# Substitutions in a minibinder against a Methylobacterium DUF4926 protein

The binder covered a patch of β-strands and adjoining loops on the DUF4926 domain-containing protein from Methylobacterium sp. yr668, a largely nonpolar surface bordered by charged side chains. All structures and effects described here were predicted by a structural model and remain unverified by experiment.

Target sequence: MAARLQFKTTPTKRRVVKGVGTGSKALPEHSMVRLKRSLDLGDGRHMPAGSLGAIVFVHGGGAAYEVEFAKPTHAVVTVPAAGVARAIVAG

Starting binder, 88 residues: SLSPEEIERAKEILALRADYIAERFPDLAEIMAKVKPALLGGGSSKKEIVEALVKQIESAKKSNLPEPDAKALKSFLRNVKEIFKAAN

Modelled complex:
């Protein structure tokens, strides 16, 4: 089931309303992550590789995430799980 | 590990998460209003804020908080604790 329970999904996949905690491998909501590859934001801006963000929603049990970035610009972007790596704040 | 510059970005990101959590979970709005200034300004109340967060997350778990939401809030708490530790 790929759709959100309230049917709030994004173009790359719909947002999942309820965070998915199935399987211990999915990163939980609010985890800090780093973007592995630059992403186009669709308006001439892009989010550079290495950008730091937080997971705001977990799609498909960890297949993809909605990630919120603050810099260089504020954006929420859908990223496949392979496109992010967990960032550890202090080790 | 985050660089000092990345720690500043993490503070901004976690402040956005605190706003979301306050909106999503109104019972946590009061503590989130304390978390944001402590993340951004480094107040002297950090230990008390962490203790209050732990208590309120545990209380929410007892009051029907779904397990995925509990896990998410614990992840937020972990990030806040690490920021408080790293920002000294």

Helix 1 of the binder lay across target M32, L52, G53 and A54, with salt bridges to target R34, E68 and K71. Helix 4 met the target at P28 to H30 and at V89. Each step altered the running best, initially the starting design, and all substitutions refer to the binder.

## 1. E12D and F76M

Binder E12, in helix 1, formed a salt bridge with target K71, and F76, in helix 4, rested against target H30. Edited by E12D and F76M, the binder was predicted to bind far less strongly. It could not be placed reliably; a shorter acid, the loss of an aromatic ring or both may have been responsible.

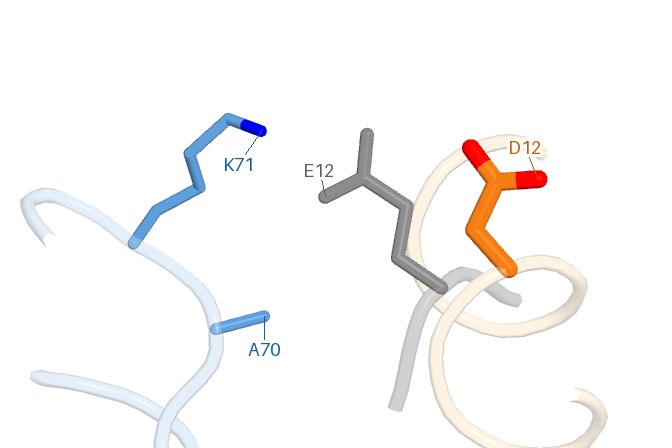
E12D overlaid on the earlier pose near target A70 and K71, with the old side chain gray, the new one orange and target residues blue. Throughout, dashed lines are the polar contacts of just the one model drawn; only those that persist from model to model count as bonds in the text.

## 2. A10Y, K71T and N79R

Binder A10 grazed target M32 and L52, the binder's own K71 grazed target P28, and N79 hydrogen-bonded to the backbone of target H30. Engineered into the running best, A10Y, K71T and N79R greatly loosened predicted binding. No dependable complex emerged. The larger tyrosine and arginine may have crowded the interface, sacrificing the hydrogen bond.

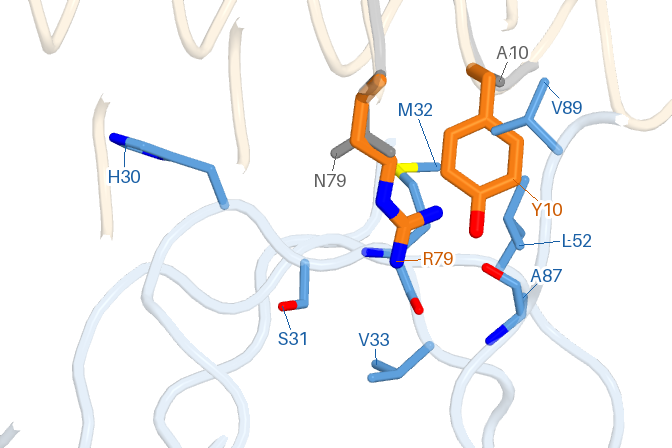
A10Y and N79R overlaid on the earlier pose near target H30, M32, L52 and V89.

## 3. L16E and I83A

Binder L16 lay against target E68, and I83 against target V89. L16E and I83A likely made the binder neither tighter nor looser, and were not kept. E16 had no steady partner and A83 only brushed V89. Binder A10 now met V89 and R17 hydrogen-bonded to target H30, perhaps offsetting those losses.

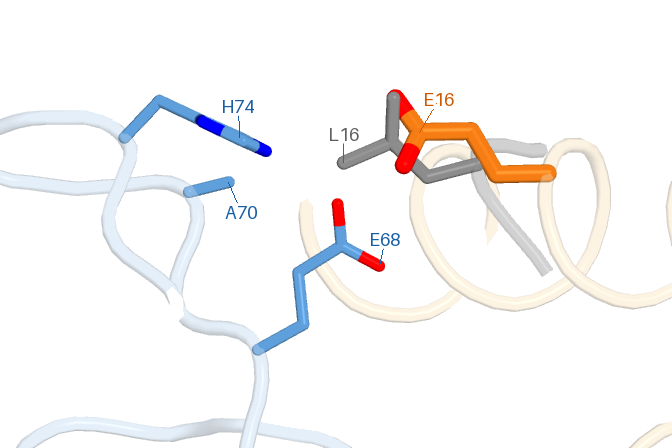
L16E with target E68, A70 and H74.

## 4. S1W, D69W and R78D

The binder's N-terminal S1 skimmed target R34, I88, V89 and G91; in helix 4, D69 had no steady contact and R78 sat near the like-charged target R86. With S1W, D69W and R78D, the binder was expected to bind less strongly. Its placement was uncertain, and any benefit of the charge reversal may have been outweighed by the bulky tryptophans.

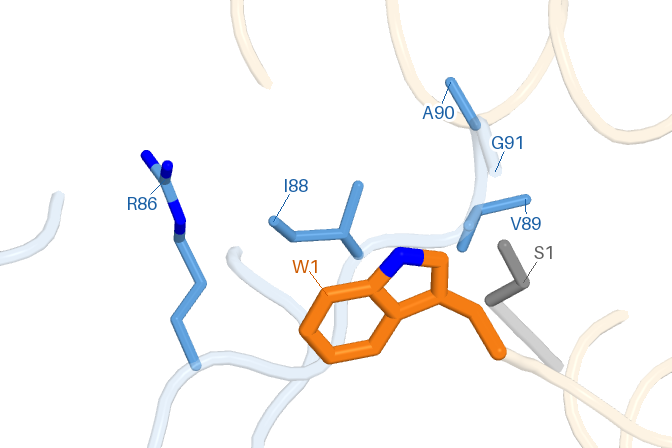
S1W with target R86, I88, V89, A90 and G91.

## 5. E6L

Binder E6, early in helix 1, formed a salt bridge with target R34. Introduced alone, E6L loosened modelled binding. No reliable structure resulted, but leucine cannot pair with arginine's charge, so the salt bridge probably mattered.

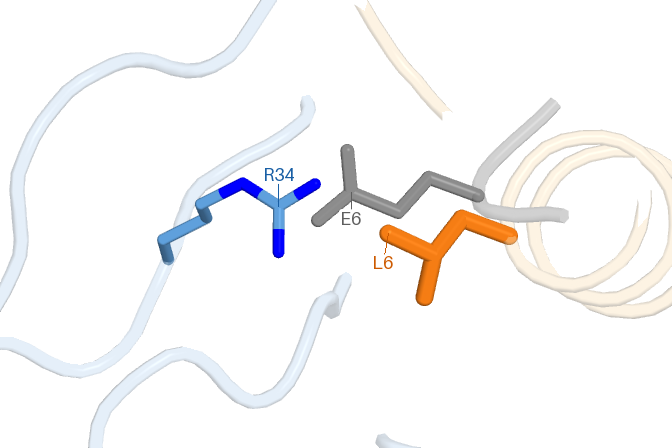
E6L with target R34.

## 6. R17L and A72N

Binder R17 lay along target H30, A54 and V56 and paired with target E68, while A72 touched target E29. R17L and A72N likely made a far looser binder, with no settled position on the target. Arginine offers both a long nonpolar stem and a charged tip, which leucine probably could not replace, although A72N may have contributed.

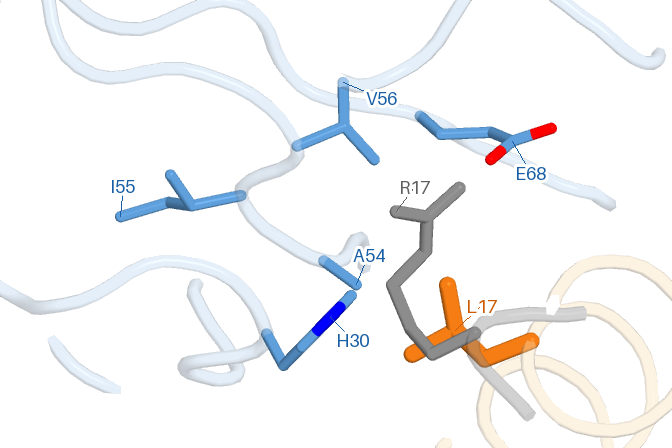
R17L with target H30, A54, V56 and E68.

## 7. I13W and R17K

Binder I13 sat on target M32, L52, G53 and A54, one helical turn from R17 and its bridge to target E68. Edited by I13W and R17K, the binder was predicted to bind less strongly. Its contacts could not be assigned. Tryptophan may have been too large here, and lysine kept the charge without arginine's flat, hydrogen-bonding head.

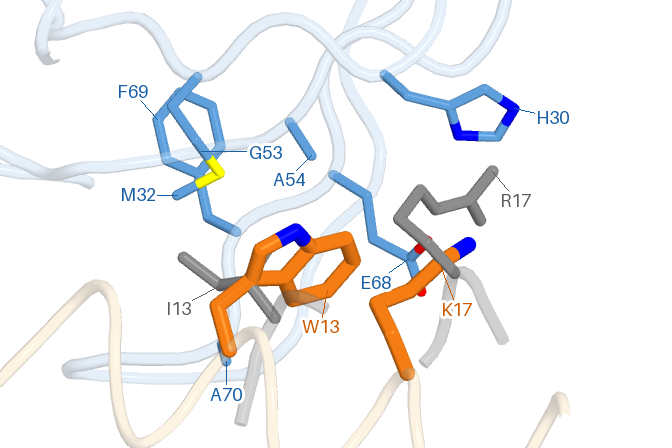
I13W and R17K with target H30, M32, A54 and E68.

## 8. A10I, E12L and L16P

Along helix 1, A10 brushed target M32 and L52, E12 paired with target K71, and L16 touched target E68. Built into the running best, A10I, E12L and L16P loosened computed binding. The complex was poorly defined; proline may have distorted the helix, and leucine could not sustain the salt bridge.

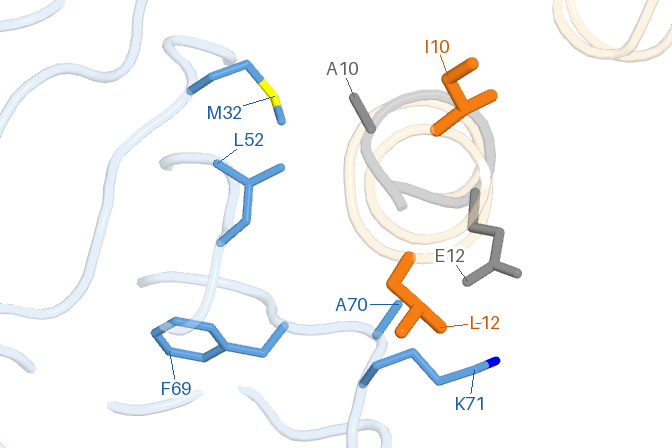
E12L and A10I overlaid on the earlier pose near target M32, L52 and K71.

## 9. R9W

Binder R9, in helix 1, leaned against target K71. R9W likely made the binder tighter, and the variant became the running best. W9 retained K71 and also reached target L52. Added nonpolar contact and the removal of a positive charge beside a lysine were both plausible causes.

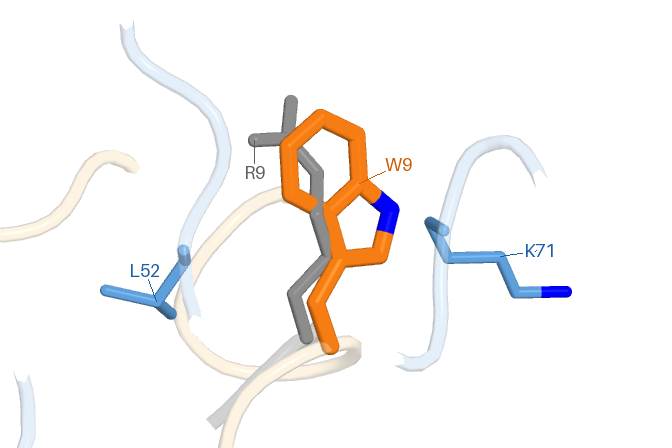
R9W with target L52 and K71.

## 10. S1R, E12R and F76K

Binder S1 skimmed target R34 and I88 to G91, E12 now only grazed target A70 and K71, and F76 met target H30. With S1R, E12R and F76K, the binder was expected to bind far less strongly. No trustworthy arrangement was found. New positive charges near target R34 and K71, or the missing ring, could have been the cause.

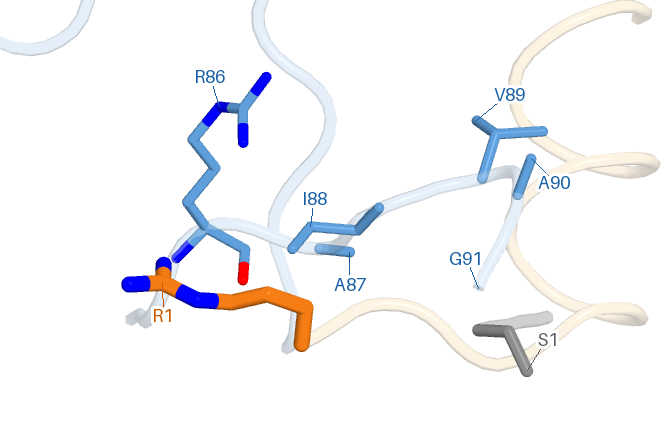
S1R overlaid on the earlier pose near target R86 to G91.

## 11. F76I and R78K

In helix 4, F76 contacted target H30 and R78 lay close to target R86. Engineered into the running best, F76I and R78K sharply loosened predicted binding and left the binder's position unresolved. Because R78K conserved the charge, loss of the aromatic ring against histidine seemed the likelier explanation, though it was not isolated.

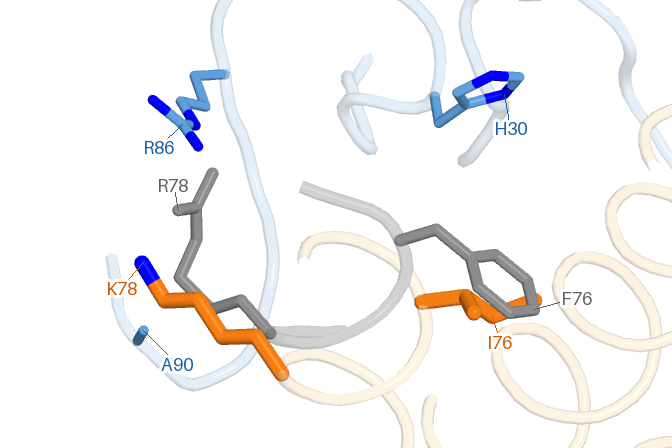
R78K and F76I with target H30, R86 and A90.

## 12. W9T, Y20R and I83V

Binder W9 touched target L52 and K71, Y20 touched target H30, and I83 touched target V89. W9T, Y20R and I83V likely made a far tighter binder, and all were carried forward. The smaller T9 and V83 kept the same partners, R20 made no steady contact, and binder E82 gained target A90. These contacts did not readily explain so large a gain.

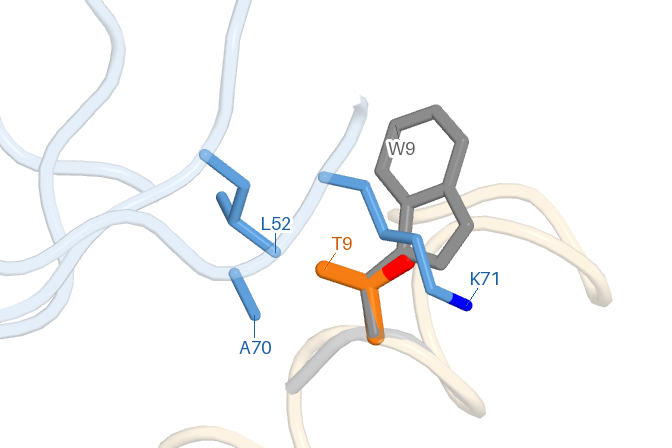
W9T with target L52, A70 and K71.

## 13. I13Y and F76H

Binder I13 covered target M32 and L52 to A54, and F76 adjoined target H30. Edited by I13Y and F76H, the binder was predicted to bind far less strongly. No credible complex formed in the model. Tyrosine may have overfilled the nonpolar patch, while histidine, though aromatic, is smaller and more polar than phenylalanine.

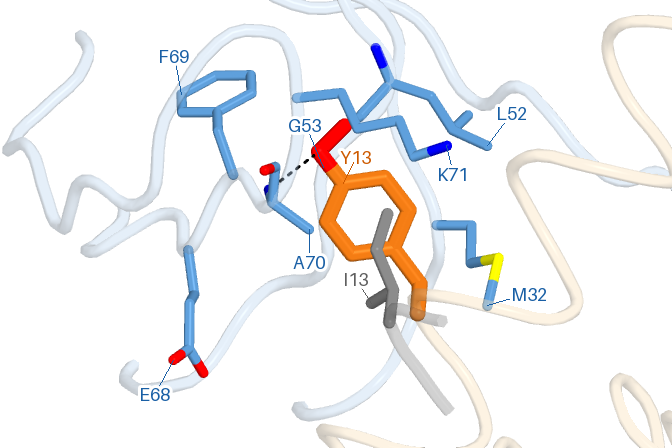
I13Y with target M32, L52, G53 and F69.

## 14. T9Y and V83I

Binder T9 lay against target L52 and K71, and V83 against target V89. Introduced together, T9Y and V83I greatly loosened modelled binding. Y9 hydrogen-bonded to the backbone of target L52 and A70, and I83 kept V89. However, binder E12 lost its bridge to target K71, I13 lost target G53 and E82 lost target A90, suggesting that the larger pair had shifted the binder.

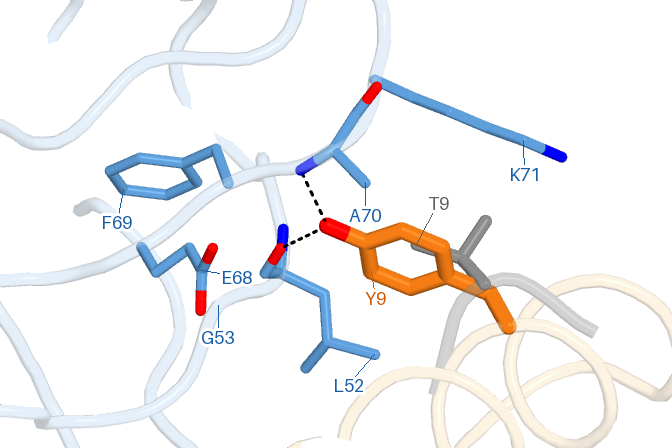
T9Y with target L52, G53, A70 and K71.

## 15. A72T and S75P

In helix 4, A72 touched target E29, while S75 touched target P28 and hydrogen-bonded to target S31. A72T and S75P likely made a looser binder. T72 kept E29, and P75 met target P28 and H30 without the hydrogen bond. Binder R24 gained a bridge to E29, R17 traded packing for a hydrogen bond at H30, and T9 lost target K71. Proline may have strained the helix.

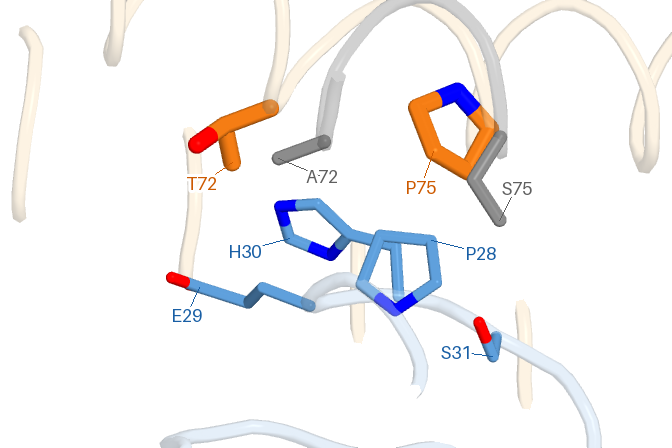
S75P and A72T with target P28, E29, H30 and S31.

## 16. L2F and S75T

Binder L2, in the N-terminal loop, contacted target L52 and V89, with a backbone hydrogen bond to the latter; S75 engaged target P28 and S31. With L2F and S75T, the binder was predicted to bind more strongly, and both were kept. F2 added target A87 and I88, and T75 rested on target H30 and S31. Binder K71 gained target P28, while E82 lost target A90. Broader nonpolar coverage may have helped.

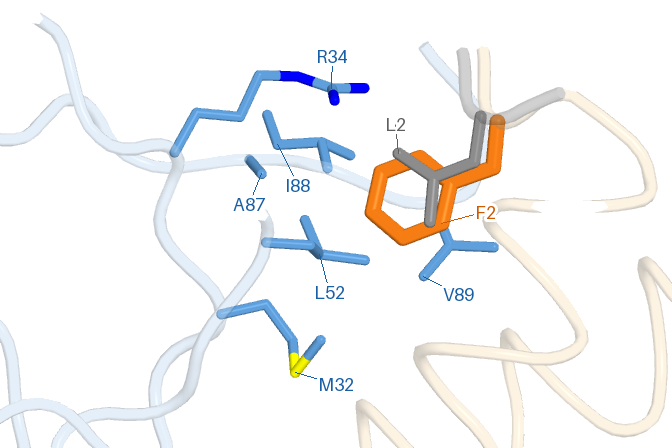
L2F with target L52, A87, I88 and V89.

## 17. F2H, L16W and F76L

Binder F2 covered target L52 and A87 to V89, L16 met target E68, and F76 met target H30. Built into the running best, F2H, L16W and F76L greatly loosened computed binding. H2 hydrogen-bonded to the backbone of target V89 and A90 but left L52, A87 and I88. Binder L76 and T75 lost H30, and E82 lost V89. These losses probably outweighed gains along helix 1, including W16 reaching target A70 and H74.

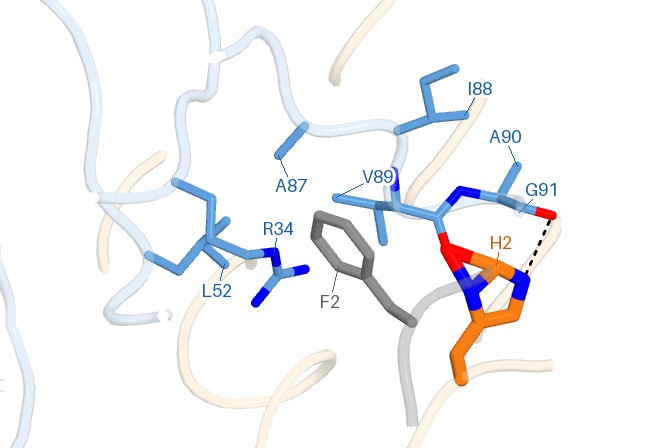
F2H with target L52, A87, I88, V89 and A90.

## 18. I13L and E82A

Binder I13 sat on target M32, L52, G53 and A54, and E82 on target V89. I13L and E82A likely made a tighter binder, and both were retained. L13 exchanged A54 for target E68, F69 and A70, while A82 kept V89. Binder L14 gained M32, and F2 gained target R34 but lost its backbone bond to V89. Leucine's branching may have fitted better, though removing the glutamate could also have helped.

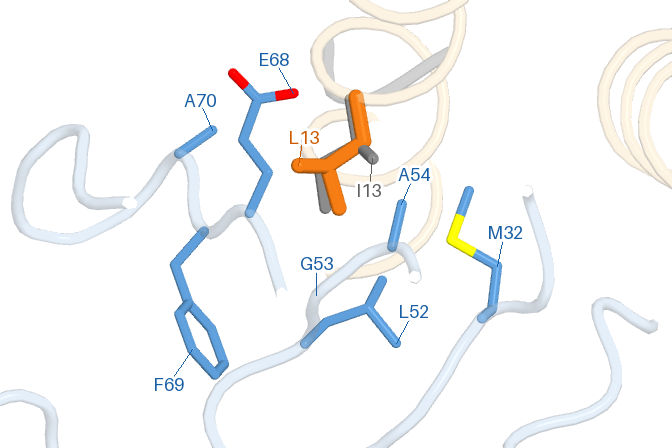
I13L with target M32, L52, A54, E68, F69 and A70.

## The final design and what the target favored

The best design overall came from step 18 and was predicted to bind far more strongly than the start. It carried L2F, R9T, I13L, Y20R, S75T, E82A and I83V.

Final sequence: SFSPEEIETAKELLALRADRIAERFPDLAEIMAKVKPALLGGGSSKKEIVEALVKQIESAKKSNLPEPDAKALKTFLRNVKAVFKAAN

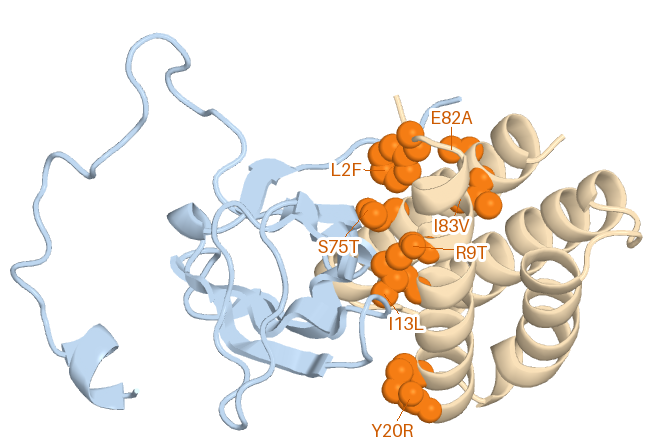
The final complex, with the target pale blue, the binder pale orange and side chains that differ from the start as orange spheres.

Most substitutions came in groups, so individual preferences were largely inferred. The predictions favored a medium aliphatic side chain at binder position 13, over target M32 and L52, and phenylalanine at position 2, against target L52 and A87 to V89. Compact residues suited binder positions 9, 75, 82 and 83, although tryptophan also improved on arginine at 9. Around this center they favored complementary charges: binder E6, E12, R17 and R24 opposite target R34, K71, E68 and E29, respectively. Target H30 was held by binder F76 and by a hydrogen bond from N79 to its backbone.

The predictions argued against replacing F76, since every variant lacking it fared far worse, albeit always alongside other changes. They also disfavored designs with a large aromatic residue at position 13, proline in either contacting helix, or leucine in place of a salt-bridging residue.